# Side-chain replacements in a minibinder against an HPt domain

The target is an HPt domain-containing protein from unclassified Elusimicrobiota.

Target sequence: MPAYKISIDRDLEDLVPAYLENRRKELPEFFALAGAGNFDQLSKAGHKLAGSGGGYGFDRLSELGRRLEELALAEDRQGLEDCLAALKDYLENLEITYS

Starting binder: MESLEDMKIFVRRAFKFLKAMEKRYPSEEDLSEEEVIELLLDQFEEIAEVAEKRFEKAFREQGDDSELEELYNEFKRQMEELFEEVRSR

A model of the two together, with the target as the first chain:
């Protein structure tokens, strides 16, 4: 599987591992929310992900968060499952360089 | 082993980032004030948890070091100020 290569501010090297682990721990709940049709909670989750991702410099994570929010507001169940699969793939295949 | 100097560097970097995050979100065009507050508080809490775990480890390894305890108390005081600042927006 190809890795997603990203450069992150070295000042954040002590914070990023926990940030990413917390995002990974949220994935099962996001899939459950989508399956249950809980679009309000999923939209809020996508919104927060977009915001926090940008703060750390994870631009793709922010894009996925905004997409998740939009799909949840549209109640697009198939789109949500595809987006969550892409999010899982991204979070599991990161390769980080600190600079 | 978490040295005192390592913990000082960590604290400085953490607050630099927290302050930058606080400044960033008032300028985000797609966020309501309520959404900014909620996002900041969530992120502040996650970072505080990381810090607490690192201080726990440092205290376990170094014992009761007065300089480490002073750094921890100052960290807690500054975190409380940040939480209050955000809650009062």
């Amino acid at each position: 599987m190809p890795a997603y290569k990203i450069s992150i501010d070295r000042d954040l090297e002590d914070l990023v591992p926990a940030y990413l682990e917390n995002r990974r721990k949220e994935l099962p709940e996001f899939f459950a929310l989508a399956g249950a049709g809980n679009f309000d909670q999923l939209s809020k989750a996508g919104h927060k992900l977009a915001g926090s991702g940008g703060g750390y410099g994870f631009d793709r994570l922010s894009e996925l968060g905004r997409r998740l929010e939009e799909l949840a507001l549209a109640e697009d169940r198939q789109g949500l499952e595809d987006c969550l699969a892409a999010l899982k793939d991204y979070l599991e295949n990161l390769e980080i360089t600190y600079s | 082993m978490e040295s005192l100097e390592d913990m000082k560097i960590f604290v400085r970097r953490a607050f630099k980032f927290l302050k930058a995050m606080e400044k960033r979100y008032p300028s985000e065009e797609d966020l309501s004030e309520e959404e900014v507050i909620e996002l900041l508080l969530d992120q502040f809490e996650e970072i505080a948890e990381v810090a607490e775990k690192r201080f726990e480890k440092a205290f376990r390894e170094q014992g009761d070091d007065s300089e480490l305890e002073e750094l921890y108390n100052e960290f807690k005081r500054q975190m409380e100020e940040l939480f209050e600042e955000v809650r009062s927006r």

Every structure and binding outcome discussed here comes from computational prediction, not measurement.

## Mutant 1

Arg13Gln/Arg24Ser scores far below the starting binder, which remains the template until a mutant beats it. Both replacements lie in binder helix 1. Gln13 still touches the target's Asp11 but lacks arginine's salt bridges to Asp11 and Glu13. Ser24 no longer reaches the target's Gly54 and Gly55. Either change could be responsible.

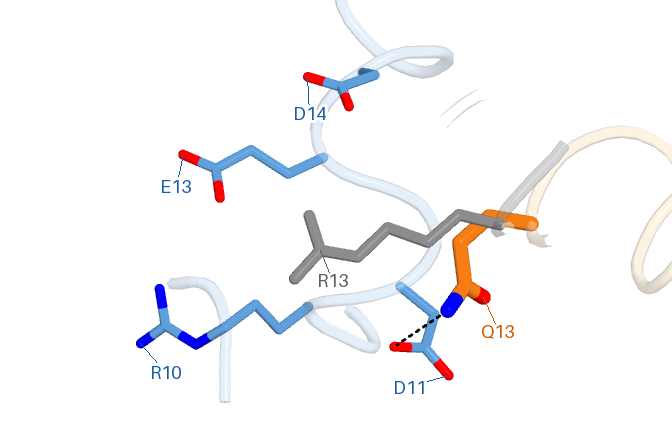
Arg13Gln near target Asp11, Glu13 and Asp14, with the old side chain gray, the new one orange and target residues blue. Each close-up shows one of several predicted models, with close polar atoms joined by dashes; the description keeps to bonds found in a majority of the models.

## Mutant 2

Leu39Phe/Glu46Asp, in helix 2, is predicted to bind much worse. Phe39 keeps leucine's contacts with target Gly51 and Ser52 and adds Lys48, while the binder's Glu38 loses its salt bridge to that lysine. Asp46 seems too short to keep glutamate's hydrogen bond to target Asn22 and salt bridge to Arg23.

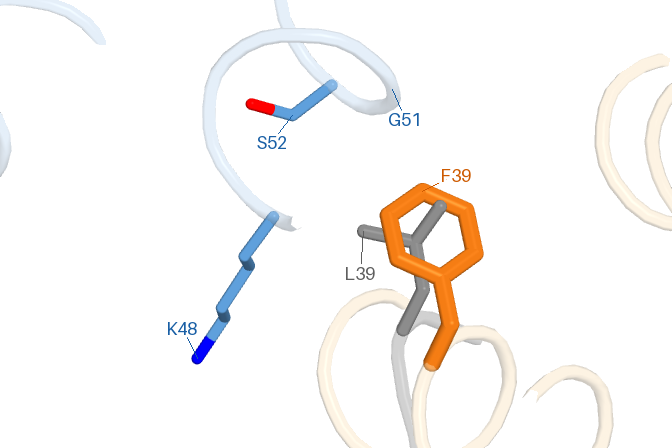
Leu39Phe beside target Lys48, Gly51 and Ser52.

## Mutant 3

Phe17His/Ala51Gly scores about level with the template and is not adopted. His17 retains phenylalanine's packing against target Leu12, Leu15 and Tyr56, though not Gly55, suggesting that a smaller ring can serve here. Binder position 51 has no stable target contact as either residue.

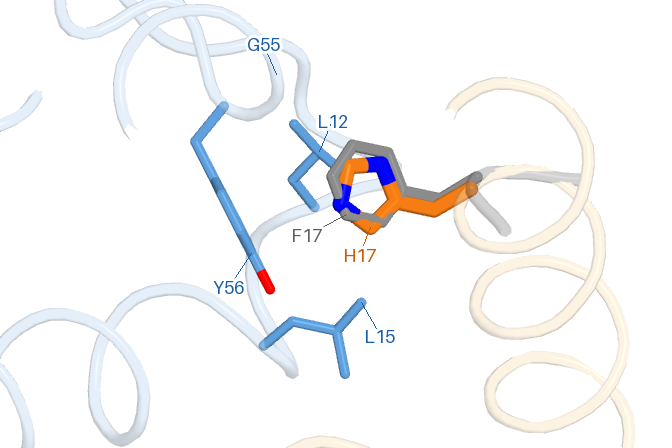
Phe17His with target Leu12, Leu15, Gly55 and Tyr56.

## Mutant 4

Phe10Val/Arg54Ser brings a large predicted loss. In the template, Phe10 lies against target Asp14 and Leu15, and Arg54 pairs with Asp14 from helix 2. The mutant cannot be placed reliably on the target, so its contacts are unknown. Shortening both side chains plausibly removes a shared anchor.

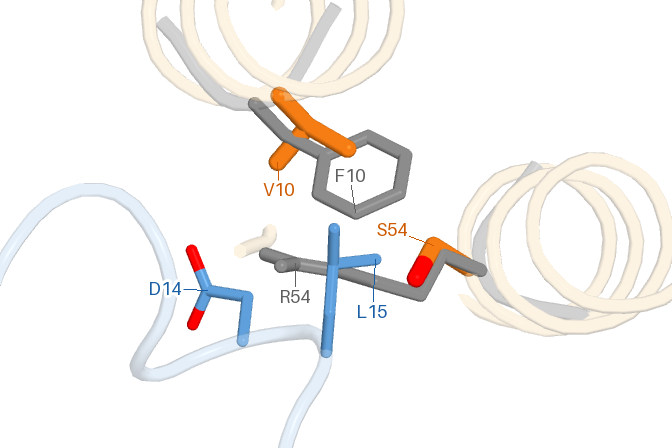
Phe10Val/Arg54Ser overlaid on the template's pose, near target Asp14 and Leu15.

## Mutant 5

Arg24Phe/Gln43Tyr is expected to reduce affinity sharply. Phe24 covers target Gly54 and Gly55, as arginine does, and adds Gly51. Tyr43 keeps glutamine's contact with target Ser52 and hydrogen-bonds to its backbone. However, the binder's Glu38 releases target Lys48, and its Leu39 leaves Ser52. The rings may disturb neighboring packing, but the contacts do not fully explain the drop.

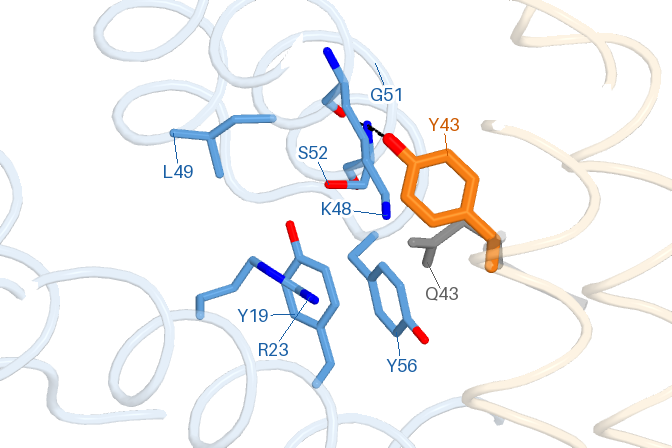
Gln43Tyr among target residues including Tyr19, Ser52 and Tyr56.

## Mutant 6

Tyr25Asn/Glu38Asp leaves the prediction essentially unchanged, and the template stays. Tyr25 packs against target Gly51 and hydrogen-bonds to its backbone, while Glu38 pairs with target Lys48. Neither shorter replacement holds on to the target, so these contacts appear dispensable in this template.

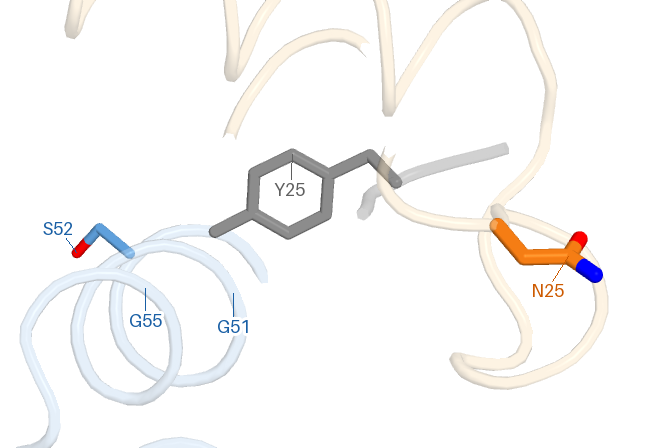
Tyr25Asn near target Gly51, Ser52 and Gly55.

## Mutant 7

Phe44Ile/Val50Phe is predicted to bind better and becomes the template. Both positions are in helix 2, and 44 makes no lasting target contact before or after. Val50 touches target Leu15, whereas Phe50 reaches Ala18 and Tyr19, a surface suited to a hydrophobic ring. The binder also gains an Arg13 salt bridge to target Asp14 and a Met21 contact with Gly55, while losing its packing on His47. Phe50 is the likelier contributor, though Ile44 could act indirectly.

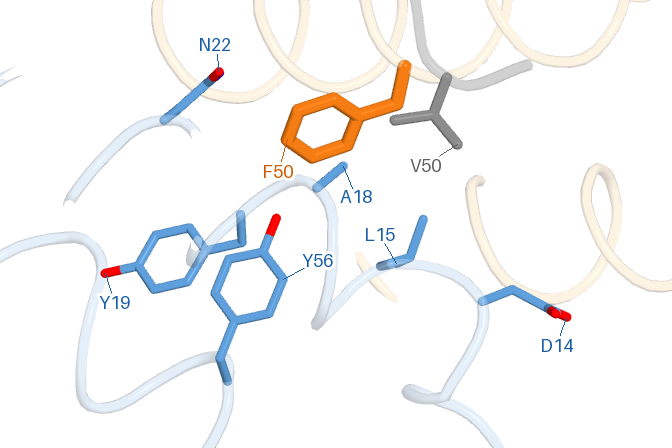
Val50Phe with target residues including Leu15, Ala18 and Tyr19.

## Mutant 8

Phe10Tyr/Arg24Asp scores below the new template. Tyr10 keeps the contact with target Leu15 and adds Asp14, but Asp24 gives up arginine's hold on Gly54 and Gly55. The binder's Met21 also leaves target Gly55, and its Phe50 leaves Tyr19. A new salt bridge from binder Glu29 to target Arg66 apparently cannot make up for the lost packing.

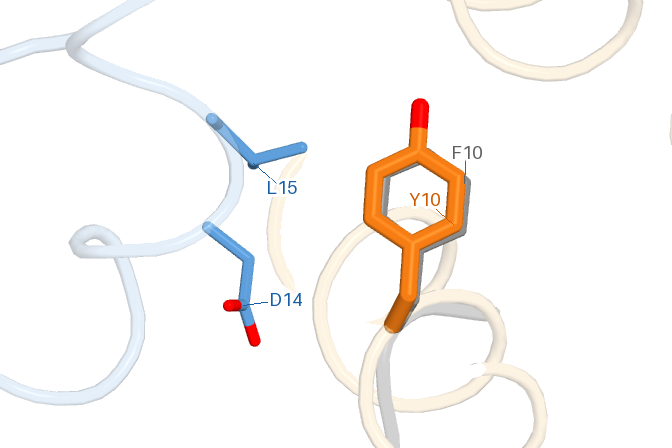
Phe10Tyr beside target Asp14 and Leu15.

## Mutant 9

For Arg12Gln/Phe17Lys, the predicted effect is negative. Binder position 12 stays out of steady contact. Lys17 still lies along target Leu12, Leu15 and Tyr56 and hydrogen-bonds to the Gly55 backbone, while the binder's Ile47 loses Leu15. A flexible, charged chain may suit this largely hydrophobic patch less well than a compact ring.

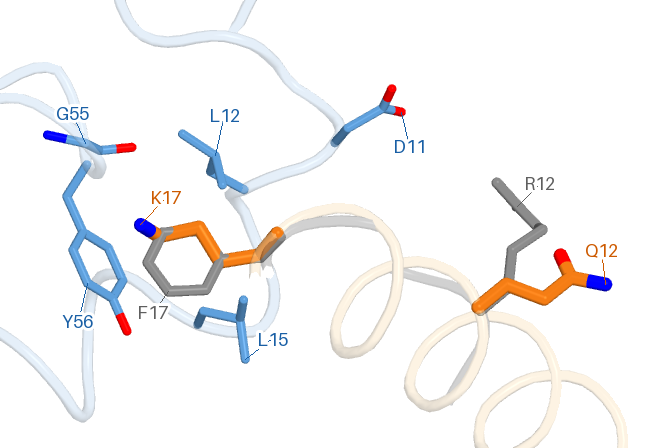
Arg12Gln/Phe17Lys near target Asp11, Leu12, Leu15, Gly55 and Tyr56.

## Mutant 10

Phe10Tyr/Ala14Pro is predicted to bind far worse. Phe10 packs on target Leu15 and Ala14 grazes it, but neither replacement maintains contact. The binder shifts, and its Arg13 loses the salt bridge to target Glu13. Proline lacks the backbone NH that a helix needs, so distortion of helix 1 is a reasonable suspect.

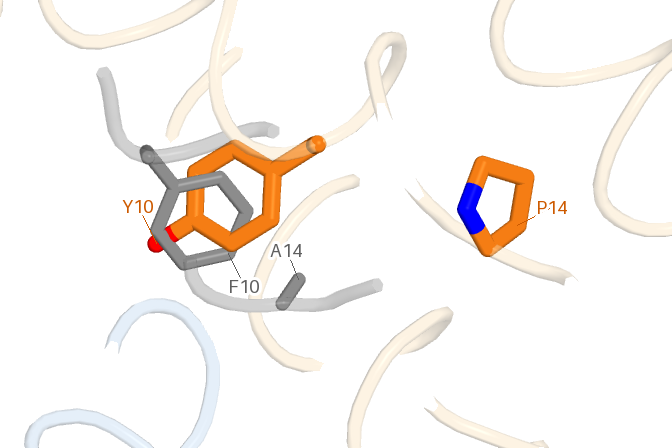
Phe10Tyr/Ala14Pro, with the old binder overlaid on the new pose and no target residue near enough to draw.

## Mutant 11

A large predicted loss follows Phe17Trp/Tyr25Met. Trp17 keeps target Leu12, Leu15 and Tyr56 but loses Gly55. Met25 only brushes target Gly51 and Ser52, without tyrosine's hydrogen bond. Mutants 3 and 6 tolerate similar losses, so tryptophan's bulk may matter more, particularly as the binder's Met21 and Arg24 lose target Gly55 and Gly54, respectively.

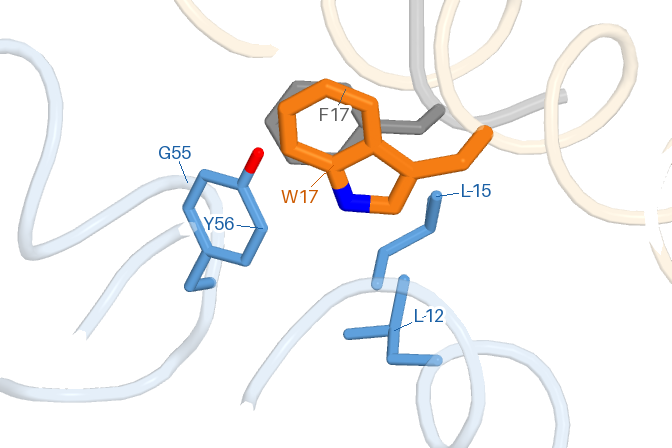
Phe17Trp with target Leu12, Leu15, Gly55 and Tyr56.

## Mutant 12

Arg13Val/Gln43Tyr scores far below the template. Val13 trades salt bridges with target Asp11, Glu13 and Asp14 for packing on Leu15. Where Gln43 grazes target Ser52 and Tyr56, tyrosine packs against them and hydrogen-bonds to the Gly51 and Ser52 backbone. The lost charge pairing probably outweighs these additions, although Tyr43 is suspect too, given mutant 5.

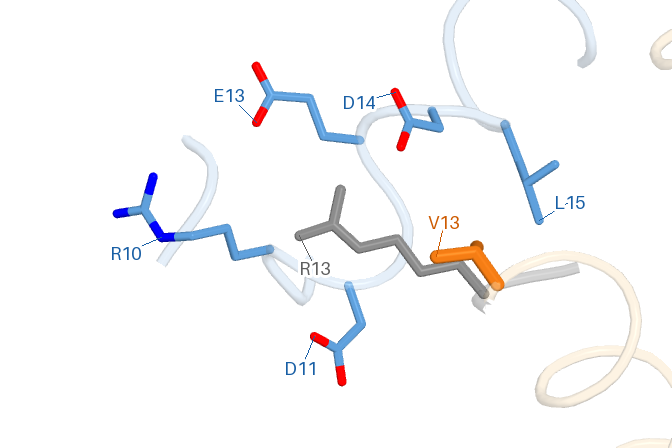
Arg13Val near target Asp11, Glu13, Asp14 and Leu15.

## Mutant 13

Arg12Gln/Arg24Thr is expected to reduce affinity greatly. Position 12 again makes no stable contact, while Thr24 falls short of target Gly54 and Gly55. The binder's Met21 and Tyr25 also lose target Gly55 and Gly51, respectively. This points toward Arg24, although Gln12 is never tested alone.

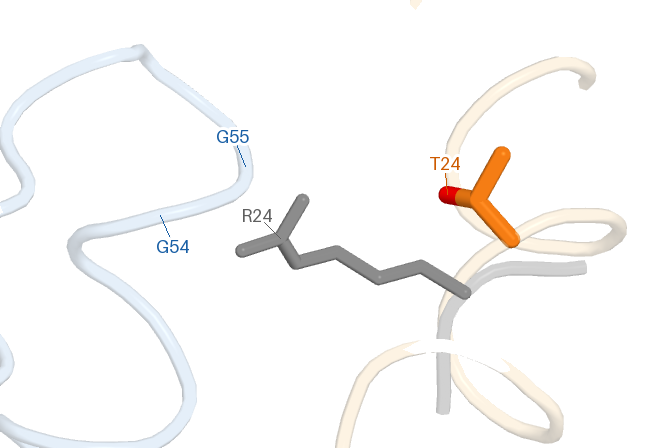
Arg24Thr near target Gly54 and Gly55.

## Mutant 14

Ala20Met/Gln78Arg gives a predicted gain and becomes the template, retaining Ile44 and Phe50. Ala20 has no steady contact, but methionine extends from helix 1 onto target Gly55. Glycine leaves the backbone exposed, and a long, flexible side chain can lie across it. Position 78, in helix 3, does not engage the target as either residue, making Met20 the more plausible cause.

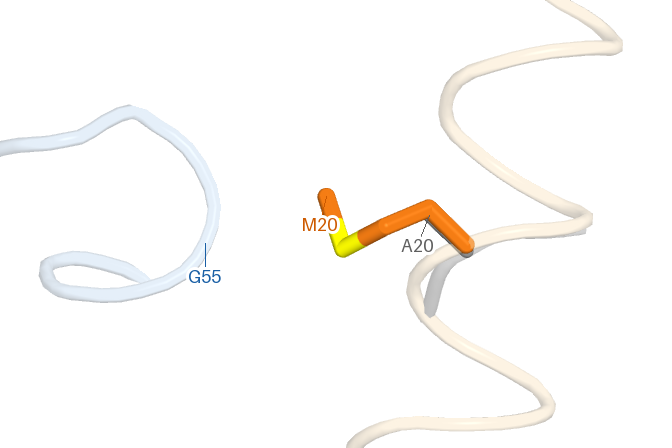
Ala20Met beside target Gly55.

## Mutant 15

Glu35Asp/Asp42Arg, in helix 2, is predicted to bind much worse. Asp35 hydrogen-bonds to target His47, which glutamate only skims. Arg42 abandons aspartate's contact with target Lys48 and pairs with Glu26, but also approaches the positive Arg23. That repulsion may contribute, as may the binder's Met20 and Tyr25 losing target Gly55 and Gly51.

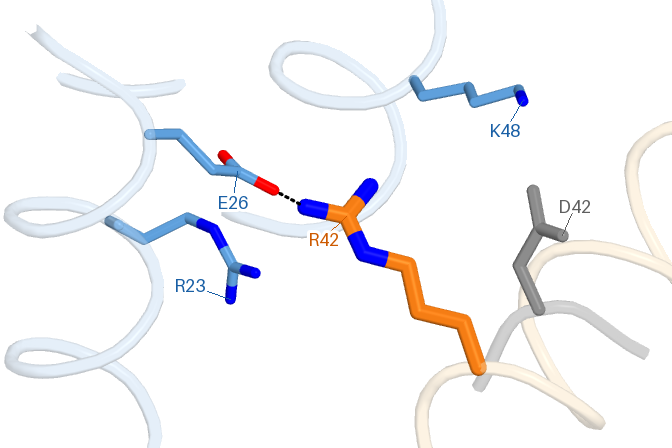
Asp42Arg with target Arg23, Glu26 and Lys48.

## Mutant 16

The predicted effect of Met20Asp/Tyr25Gln is strongly negative. Asp20 loses target Gly55, and Gln25 loses both the packing and the hydrogen bond at Gly51. The binder's Met21 and Arg24 shed glycine contacts too. Since the earlier Tyr25Asn is tolerated, a short, charged residue at 20 may be the bigger problem.

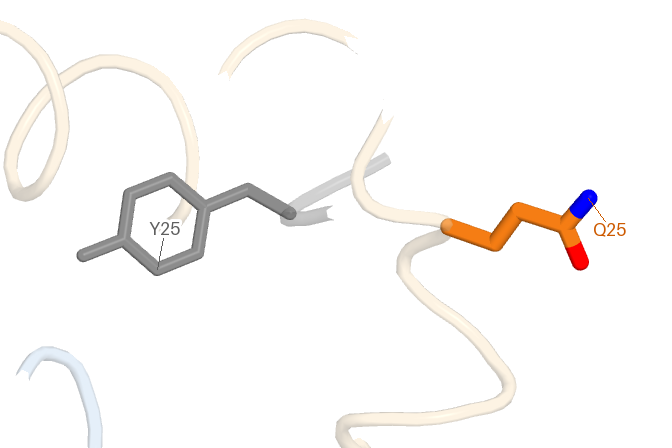
Tyr25Gln, with the old binder overlaid on the new pose and no target residue within drawing range.

## Mutant 17

Ala14Val/Met20Gln scores well below the template, by a large margin. Val14, like alanine, only grazes target Leu15. Gln20 loses methionine's contact with target Gly55, and the binder's Met21 loses that contact too. A polar tip may fit poorly here, and β-branched valine is less favorable in a helix than alanine, so both could contribute.

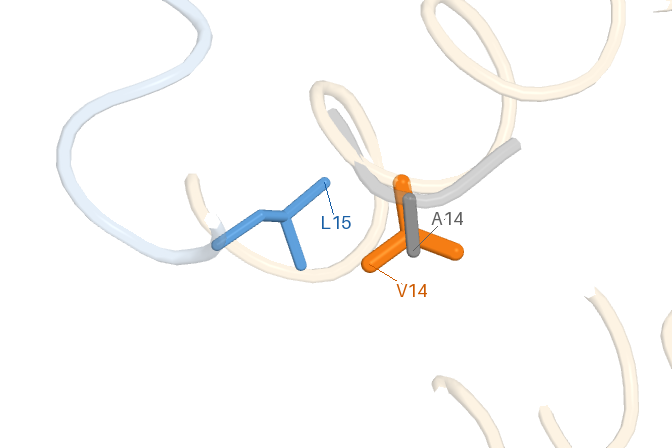
Ala14Val beside target Leu15.

## Mutant 18

Arg13Lys/Leu39Ala is expected to reduce affinity. Lys13 keeps the salt bridge to target Asp11 but not those to Glu13 and Asp14, perhaps because arginine's broad guanidinium group spans several acids more easily. Ala39 still touches target Gly51 and adds Ser52. The binder shifts, however, and its Tyr25 leaves that glycine.

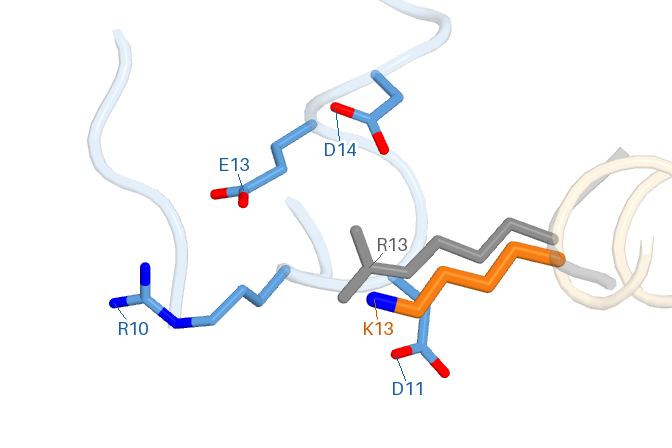
Arg13Lys near target Asp11, Glu13 and Asp14.

## Mutant 19

Ile9Arg/Glu49Ser is predicted to bind about as well as the template and is not kept. Arg9 forms a salt bridge with target Asp14, which isoleucine scarcely reaches, while Ser49 loses glutamate's hydrogen bond to target Asn22. The effects may cancel, or both may be small.

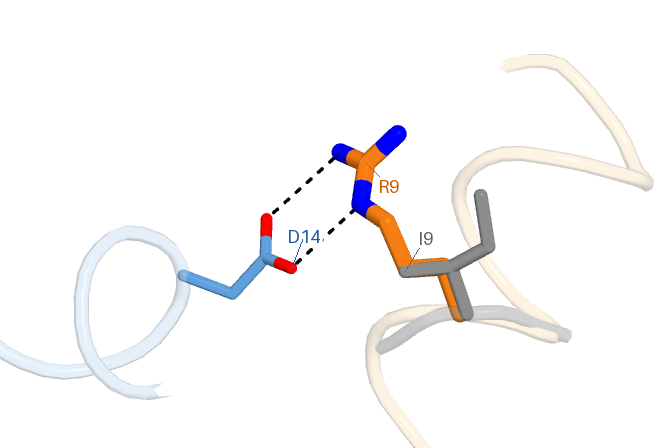
Ile9Arg beside target Asp14.

## What the predictions favor

The best design is mutant 14, which carries Ala20Met/Phe44Ile/Val50Phe/Gln78Arg. It scores above the starting binder, and its interface is modelled with confidence.

Final binder: MESLEDMKIFVRRAFKFLKMMEKRYPSEEDLSEEEVIELLLDQIEEIAEFAEKRFEKAFREQGDDSELEELYNEFKRRMEELFEEVRSR

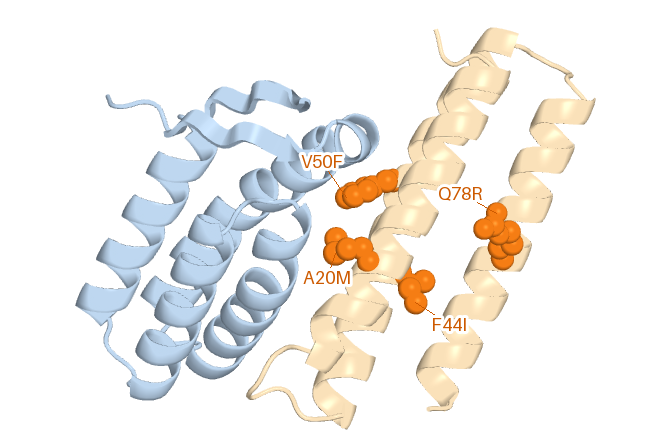
The final complex, with the target pale blue, the binder pale orange and side chains differing from the start as orange spheres.

All replacements come in pairs, so single-position preferences are inferences. At the target's acidic Asp11, Glu13 and Asp14, the predictions favor arginine at binder position 13, supported by Lys16 and Arg54. Around target Leu12, Leu15, Ala18, Tyr19 and Tyr56, they favor hydrophobic packing from binder Phe10, Phe17, Ile47 and Phe50, with histidine tolerated at 17.

Target Gly54 and Gly55 appear best covered by the binder's long Met20, Met21 and Arg24, and Gly51 by Leu39. Binder Tyr25 also lies there but is replaceable by asparagine in the starting design. Farther along, the preferred binder keeps Asp42 against target Lys48 and Glu46 reaching Asn22 and Arg23.

The predictions argue against replacing binder Arg13 or Arg24, and against proline or valine at 14, lysine or tryptophan at 17, polar residues at 20, arginine at 42 and tyrosine at 43. New contacts often accompany a predicted loss when established ones disappear, so judge each replacement by the whole interface.